# Pairing a minibinder with a Fusarium peroxiredoxin surface

The surface this binder covers has an exposed β-strand, a neighbouring helix with hydrophobic side chains, and a patch of arginines. It belongs to a peroxiredoxin C-terminal domain-containing protein from Fusarium. The 67-residue minibinder pairs its second strand with the target's strand and lays its helix against the target's helix, while its first and third strands reach toward the target's N-terminal region.

Target sequence: MISQEDLDNIAEKGIAFIIRSVFVIDPSKKIRLTMMYPASAGRNSAEVLRAIDSLQTGDKKGVVTPINWQVGDDVIVPPSVSTEDAEKKFGNVREVKPYWRFTKA

Starting binder: SLNVVRINVEMGDGWPVVFPQADPNMSVEEMEAEARREAEELARLLRRRYKIPVRLTARVYDVPLHQ

Modelled complex:
Amino acid sequence: MISQEDLDNIAEKGIAFIIRSVFVIDPSKKIRLTMMYPASAGRNSAEVLRAIDSLQTGDKKGVVTPINWQVGDDVIVPPSVSTEDAEKKFGNVREVKPYWRFTKA
Amino acid sequence: SLNVVRINVEMGDGWPVVFPQADPNMSVEEMEAEARREAEELARLLRRRYKIPVRLTARVYDVPLHQ
């Protein structure tokens, strides 16, 4: 469980740049994602949600989300997973290259 | 020193999203209101997407400037 003191320390990292920041932290107190914006740029809550969905999908299904991923799009099979194991786990695997393989989330 | 406003958006399973903000050209009240509006919108989206409780907490504190 993350403490209030831990959250204060994380916020202070954002202040070092005099900027707007977003920190996404998991239950094990690991920072999973940071976003840093200049003072002139508004943060985007829809993008924060999309990023959380991406992290949740990766954690739950053992996949990687590609560039411009939206919920419902295909995902990438991690390099550490063989095509054989990926087919057992996900069913359908579409191979563009041996190192670039897609499946449905 | 520099005033910091931090809004935490906490999903029920302990995934906090932290929104720190520091702008020397804004009052603490302006910063808190802006950060709260952003955090409330994220909370609304999270509640709808995940169907879980989401809590907001706010902190204000000073950080020394050194250089």

Nothing here has been assayed: all structures and effects on binding are a model's predictions. Each mutant is made from the best design so far, the incumbent, and compared with it.

## The pairing strand and the loop before it

The predicted effect of replacing binder proline 20 with lysine is much weaker binding. Pro20 rests against target Ala11, Ser21 and Phe23, and its backbone hydrogen bonds to target Ser21 and Arg43. The mutant cannot be placed reliably on the target, so no new contacts explain the loss. In this starting sequence, proline's rigid ring may help hold the strand in shape. The starting design remains the incumbent.

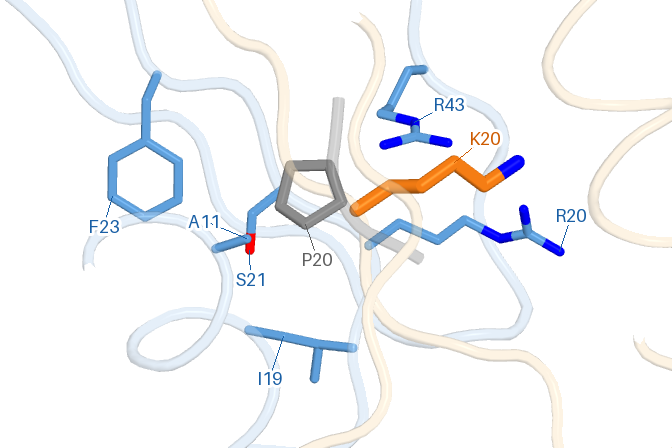
Proline 20 to lysine, laid onto the earlier pose, with the old side chain in gray, the new one in orange and target residues, including Ala11, Ser21, Phe23 and Arg43, in blue. These views use one predicted model apiece and draw its polar contacts as dashes; some don't hold up in repeat predictions, and the text doesn't count them.

Modeling suggests that changing aspartate 13 to asparagine gains the binder affinity. This loop residue only grazes target Pro27 before the replacement, and target Pro27 and Gln56 after it. Elsewhere, binder Leu42 trades target Leu49 for Ser45, binder Tyr50 picks up target Leu49, and binder Val17 leaves target Val24. Removing a negative charge may let the loop settle differently, though the contacts give no clear cause. Asn13 is carried forward.

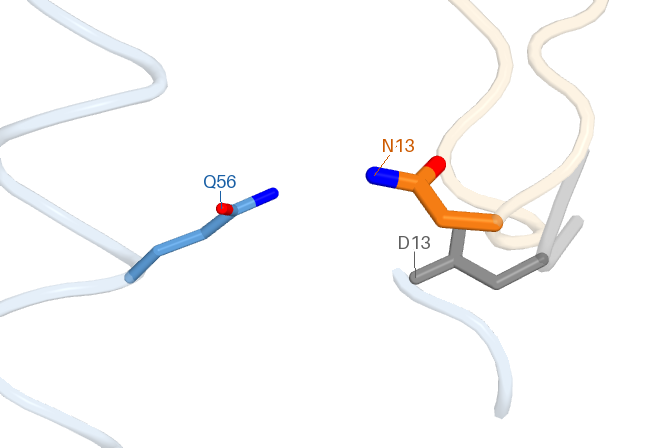
Aspartate 13 to asparagine, beside target Gln56.

## The helix face and the strand's side chains

With leucine 42 changed to isoleucine and arginine 49 to valine, the mutant is predicted to be a far weaker binder than the incumbent. Both positions lie in the binder's helix: Leu42 meets target Ser45 and Val48, while Arg49 lies against target Leu49 and forms a salt bridge with target Asp53. No dependable complex emerges. Valine cannot make that bridge, and both new residues branch at the β-carbon, which helices tend to disfavor, but their effects cannot be separated. Neither is kept.

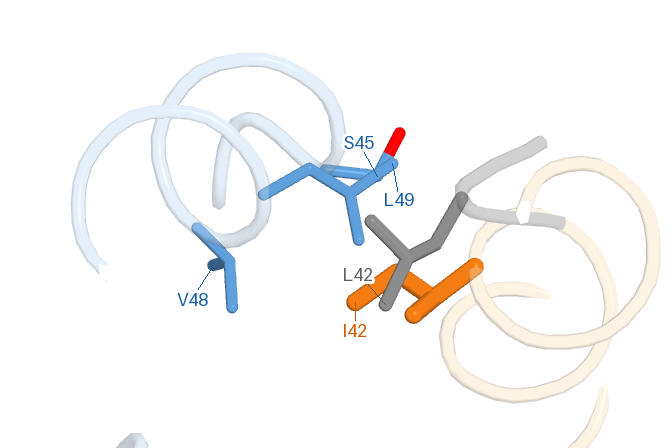
Leucine 42 to isoleucine, with target Ser45, Val48 and Leu49.

The expected result of changing tryptophan 15 to leucine and leucine 42 to alanine is a large drop in binding. On the pairing strand, Trp15 spreads its rings across target Val24, Asp26, Pro27, Arg32, Leu55 and Gln56, touching both the sheet and the helix. The mutant's placement is uncertain. Shrinking both hydrophobic side chains probably leaves too much of the surface uncovered, and the incumbent stands.

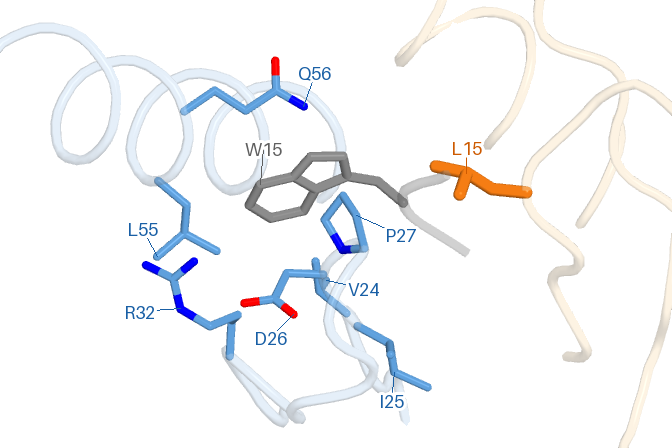
Tryptophan 15 to leucine, laid onto the earlier pose, among target residues including Val24, Pro27, Arg32 and Leu55.

Modeling indicates that changing tryptophan 15 to histidine, on its own, costs much of the binder's affinity. Again there is no trustworthy bound structure. Histidine is aromatic, but smaller and more polar than tryptophan, so the site seems to need the broad indole surface that reaches from target Val24 to Leu55. Trp15 stays.

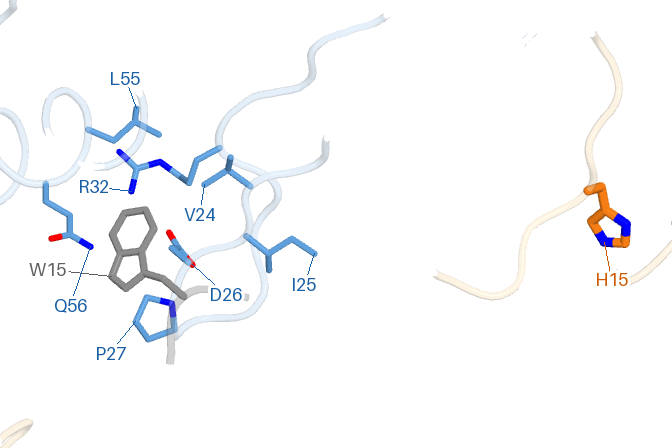
Tryptophan 15 to histidine, laid onto the earlier pose, near target Val24, Pro27, Arg32 and Leu55.

The mutant combining glutamine 21 to aspartate with alanine 22 to valine is predicted to be a weaker binder. At the end of the pairing strand, Gln21 leans on target Arg20 and hydrogen bonds to target Arg43. Asp21 makes a salt bridge to that Arg43, but the Arg20 contact goes, as does binder Pro20's backbone bond to Arg43. In the following loop, Val22 preserves alanine's backbone bond to target Ile19. The new charge pair apparently fails to repay the losses, and both replacements are dropped.

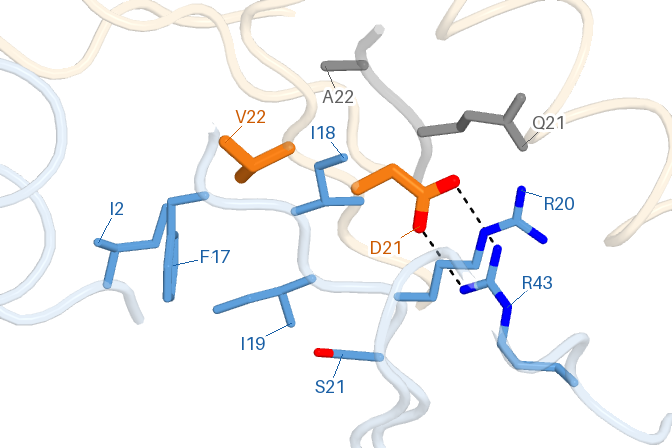
Glutamine 21 to aspartate and alanine 22 to valine, with target residues including Ile19, Arg20 and Arg43.

Changing phenylalanine 19 to histidine together with leucine 42 to isoleucine is expected to weaken binding sharply. Phe19 projects from the pairing strand onto target Val22 and Arg43, and the model finds no convincing arrangement for the mutant. Histidine may be too polar to cover that valine. However, Ile42 also appears in an earlier poor mutant, so the loss cannot be assigned to position 19 alone. The incumbent is unchanged.

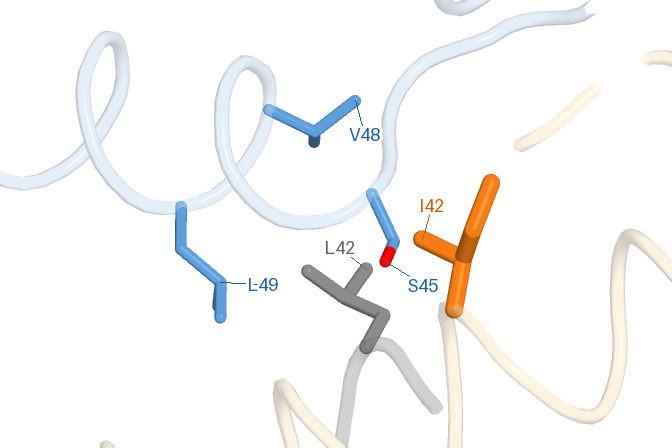
The leucine 42 to isoleucine replacement from this pair, facing target Ser45, Val48 and Leu49.

Modeling suggests that the binder retains about the same affinity when valine 18 becomes isoleucine. Both residues make a backbone hydrogen bond with target Phe23. The larger side chain also nestles against target Ala11, Phe23 and Ile25, and binder Arg59 gains a contact with target Gln4. The added contacts bring no clear predicted benefit, so Val18 stays.

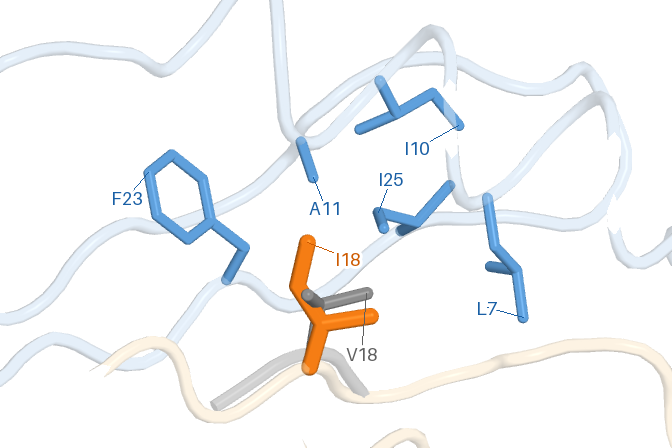
Valine 18 to isoleucine, with the old binder laid onto the new pose, near target Ala11, Phe23 and Ile25.

## Where helix meets helix

With alanine 22 changed to glutamine and leucine 42 to methionine, the mutant is computed to be a weaker binder. Met42 keeps leucine's contacts with target Ser45 and Val48 and adds Leu49, while binder Val18 settles against target Phe23. But Gln22 loses the backbone bond to target Ile19, and binder Gln21 no longer rests on target Arg20. The disturbed loop is a plausible cause, although methionine may share the cost. Neither replacement is retained.

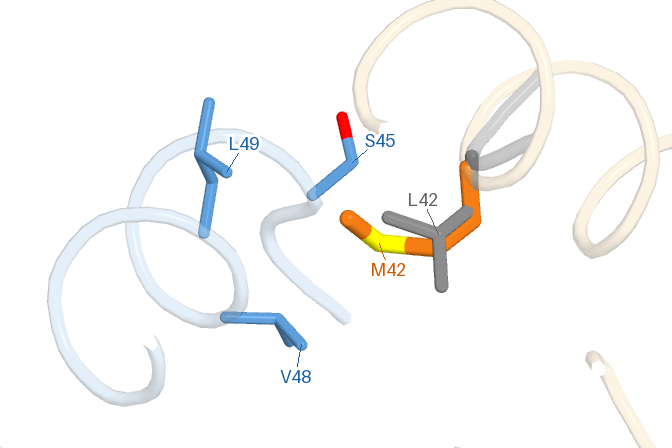
Leucine 42 to methionine, with the old binder laid onto the new pose, beside target Ser45, Val48 and Leu49.

The predicted effect of changing leucine 42 to histidine is far weaker binding. Leucine fits against target Ser45 and Val48, whereas the histidine mutant has no well-defined position on the target. This single replacement shows that the prediction is sensitive to position 42 itself, presumably because a flat, polar ring suits this largely aliphatic seam poorly. Leu42 remains.

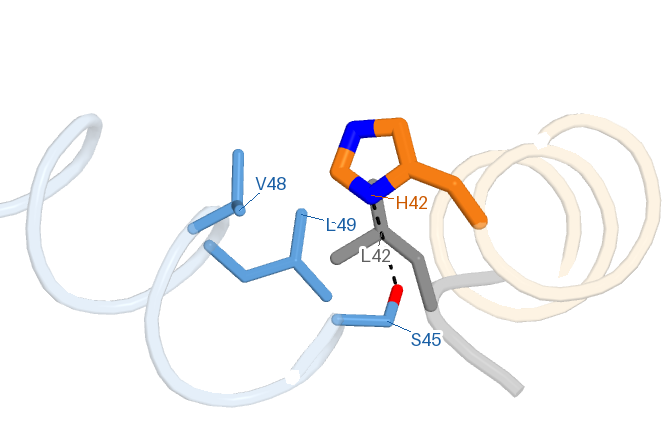
Leucine 42 to histidine, with target Ser45, Val48 and Leu49.

In the model, the binder loses affinity when leucine 46 becomes phenylalanine. From the binder's helix, Leu46 just brushes target Leu49 and Ile52. Phenylalanine presses against both, but binder Tyr50 loses its own contact with target Ile52. The larger ring seems to win its space at a neighbour's expense, and the incumbent keeps leucine.

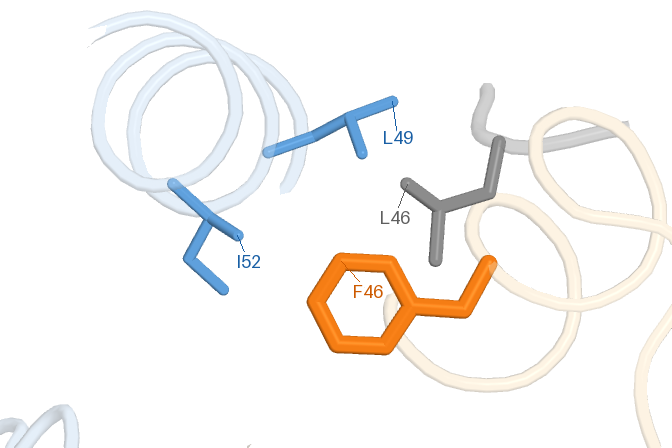
Leucine 46 to phenylalanine, opposite target Leu49 and Ile52.

## The strand edge and the end of the helix

The mutant changing proline 16 to threonine is predicted to be a far stronger binder than the incumbent. Pro16 lies against target Ile25 and shares a backbone hydrogen bond with it. Threonine keeps the bond and gives up the packing, while binder Val18 gains contact with target Phe23 and binder Tyr50 with target Gln56. Threonine favors β-strands, whereas proline constrains the backbone and lacks an amide hydrogen, so a more regular strand may seat the whole binder better. Thr16 joins Asn13 in the new incumbent.

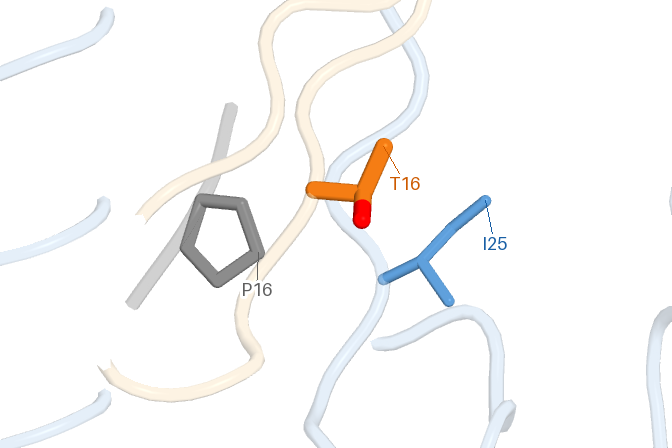
Proline 16 to threonine, alongside target Ile25.

Replacing arginine 49 with isoleucine is expected to weaken binding. Arginine's long aliphatic stem lies on target Leu49 while its charged tip pairs with target Asp53. Isoleucine loses the salt bridge and scarcely reaches the leucine, and binder Tyr50 slips off target Gln56. The position appears to reward reach and positive charge, so Arg49 stays.

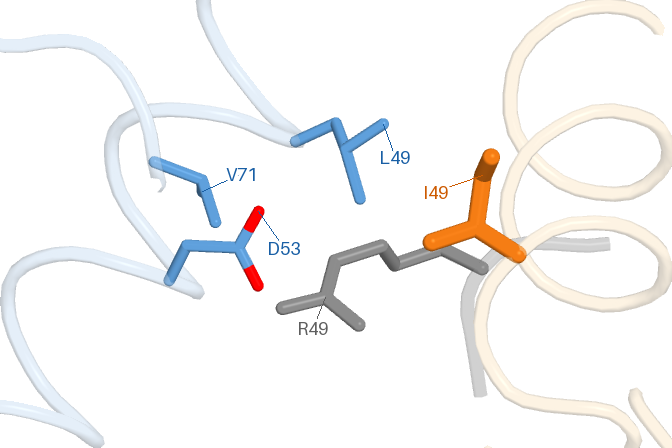
Arginine 49 to isoleucine, with target Leu49, Asp53 and Val71.

## The outer strands and the arginine patch

Modeling suggests that affinity holds roughly steady when tyrosine 61 becomes phenylalanine. On the binder's third strand, Tyr61 only skims target Leu7, Asp8 and Ala11. Phe61 has no persistent target contact, while binder Val4 gains one with target Ile18. The hydroxyl group seems to contribute little, and removing it offers no advantage over the incumbent.

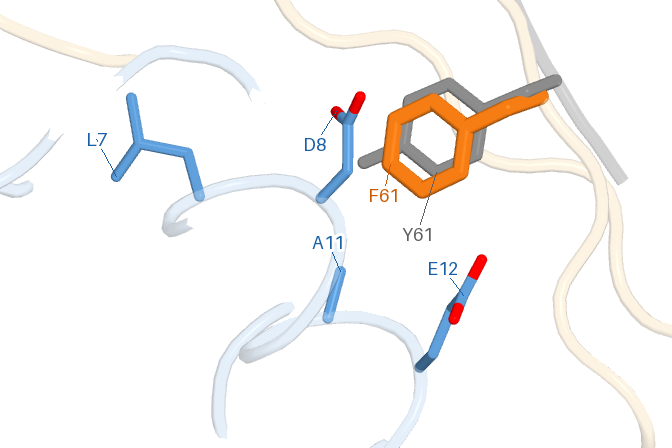
Tyrosine 61 to phenylalanine, near target Leu7, Asp8, Ala11 and Glu12.

With arginine 6 changed to leucine, the mutant is predicted to be about as effective a binder as the incumbent. From the first strand, Arg6 hydrogen bonds to target Gln4 and forms a salt bridge with target Asp8. Leucine makes no lasting contact, and the polar links from binder Gln21 and Glu34 to target Arg20 also disappear. Such interactions may be worth little where water competes for the same groups. The replacement is not carried forward.

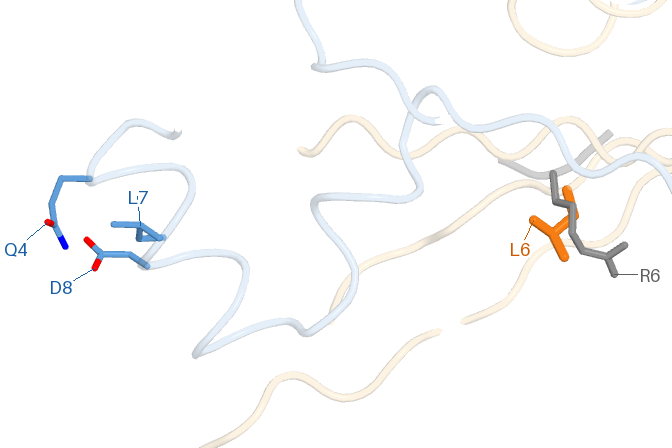
Arginine 6 to leucine, with target Gln4, Leu7 and Asp8.

The expected effect of combining arginine 6 to leucine with glutamine 21 to asparagine is that binding gets neither stronger nor weaker. Leu6 again gives up arginine's polar contacts, but here touches target Leu7. The shorter Asn21 loses glutamine's hydrogen bonds to target Arg20 and Arg43, making only glancing contact with target Ile19 and Arg20. Those bonds appear dispensable in this combination, and the incumbent stands.

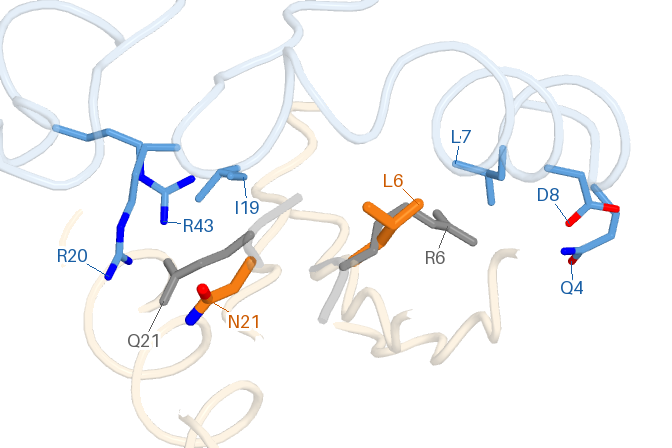
Glutamine 21 to asparagine and arginine 6 to leucine, with target residues including Leu7, Asp8, Arg20 and Arg43.

Modeling suggests that the binder gains affinity on changing proline 20 to lysine and glutamine 21 to asparagine together. Lys20 preserves the backbone bonds to target Ser21 and Arg43 and the contact with Phe23, though it no longer rests against Ser21. Asn21 bonds to target Arg43 and lets go of Arg20. Binder Val17 moves from target Val48 to Ile52, binder Asp23 meets target Ile19, binder Glu34 adds a salt bridge to target Arg43, and binder Leu42 leaves target Ser45.

The same lysine is predicted to be very damaging in the starting design, so context evidently matters. Asn21, or the inherited Thr16 and Asn13, may let the strand do without proline, but these mutants cannot tell us which. Both replacements are kept.

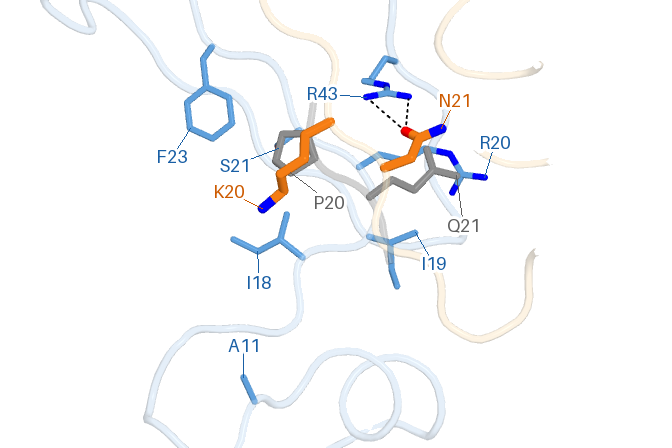
Proline 20 to lysine and glutamine 21 to asparagine, with target residues including Ile19, Arg20, Ser21, Phe23 and Arg43.

## The whole interface

The best design carries aspartate 13 to asparagine, proline 16 to threonine, proline 20 to lysine and glutamine 21 to asparagine. It is predicted to bind far better than the starting design, and its interface is modelled with confidence.

Final binder: SLNVVRINVEMGNGWTVVFKNADPNMSVEEMEAEARREAEELARLLRRRYKIPVRLTARVYDVPLHQ

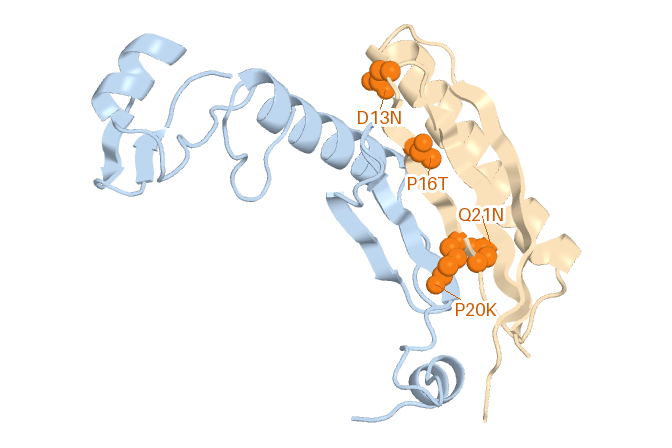
The final complex, with the target in pale blue, the binder in pale orange and the side chains that differ from the start as orange spheres.

The predictions favor a binder whose backbone pairs with target Ile25, Phe23, Ser21 and Ile19, here through binder positions 16, 18, 20 and 22. Strand-friendly threonine is strongly preferred to proline at 16, neutral asparagine beats aspartate at 13, and either valine or isoleucine serves at 18. Lysine at 20 is favored only in the company of Asn13, Thr16 and Asn21.

Around that strand, the favored binders keep a broad tryptophan at 15, phenylalanine at 19 over target Val22, and leucine at 42 against target Val48. A long, positive Arg49 and the neighbouring Tyr50 engage target Asp53, while binder Glu34 and Glu38 meet the target's arginines. Binder positions 6 and 61 look more forgiving.

The predictions argue against histidine at binder positions 15 or 42, a bulky ring at 46 and a short hydrophobic residue at 49. They also disfavor mutants that gain a side-chain contact while losing a backbone hydrogen bond or displacing a well-seated neighbour.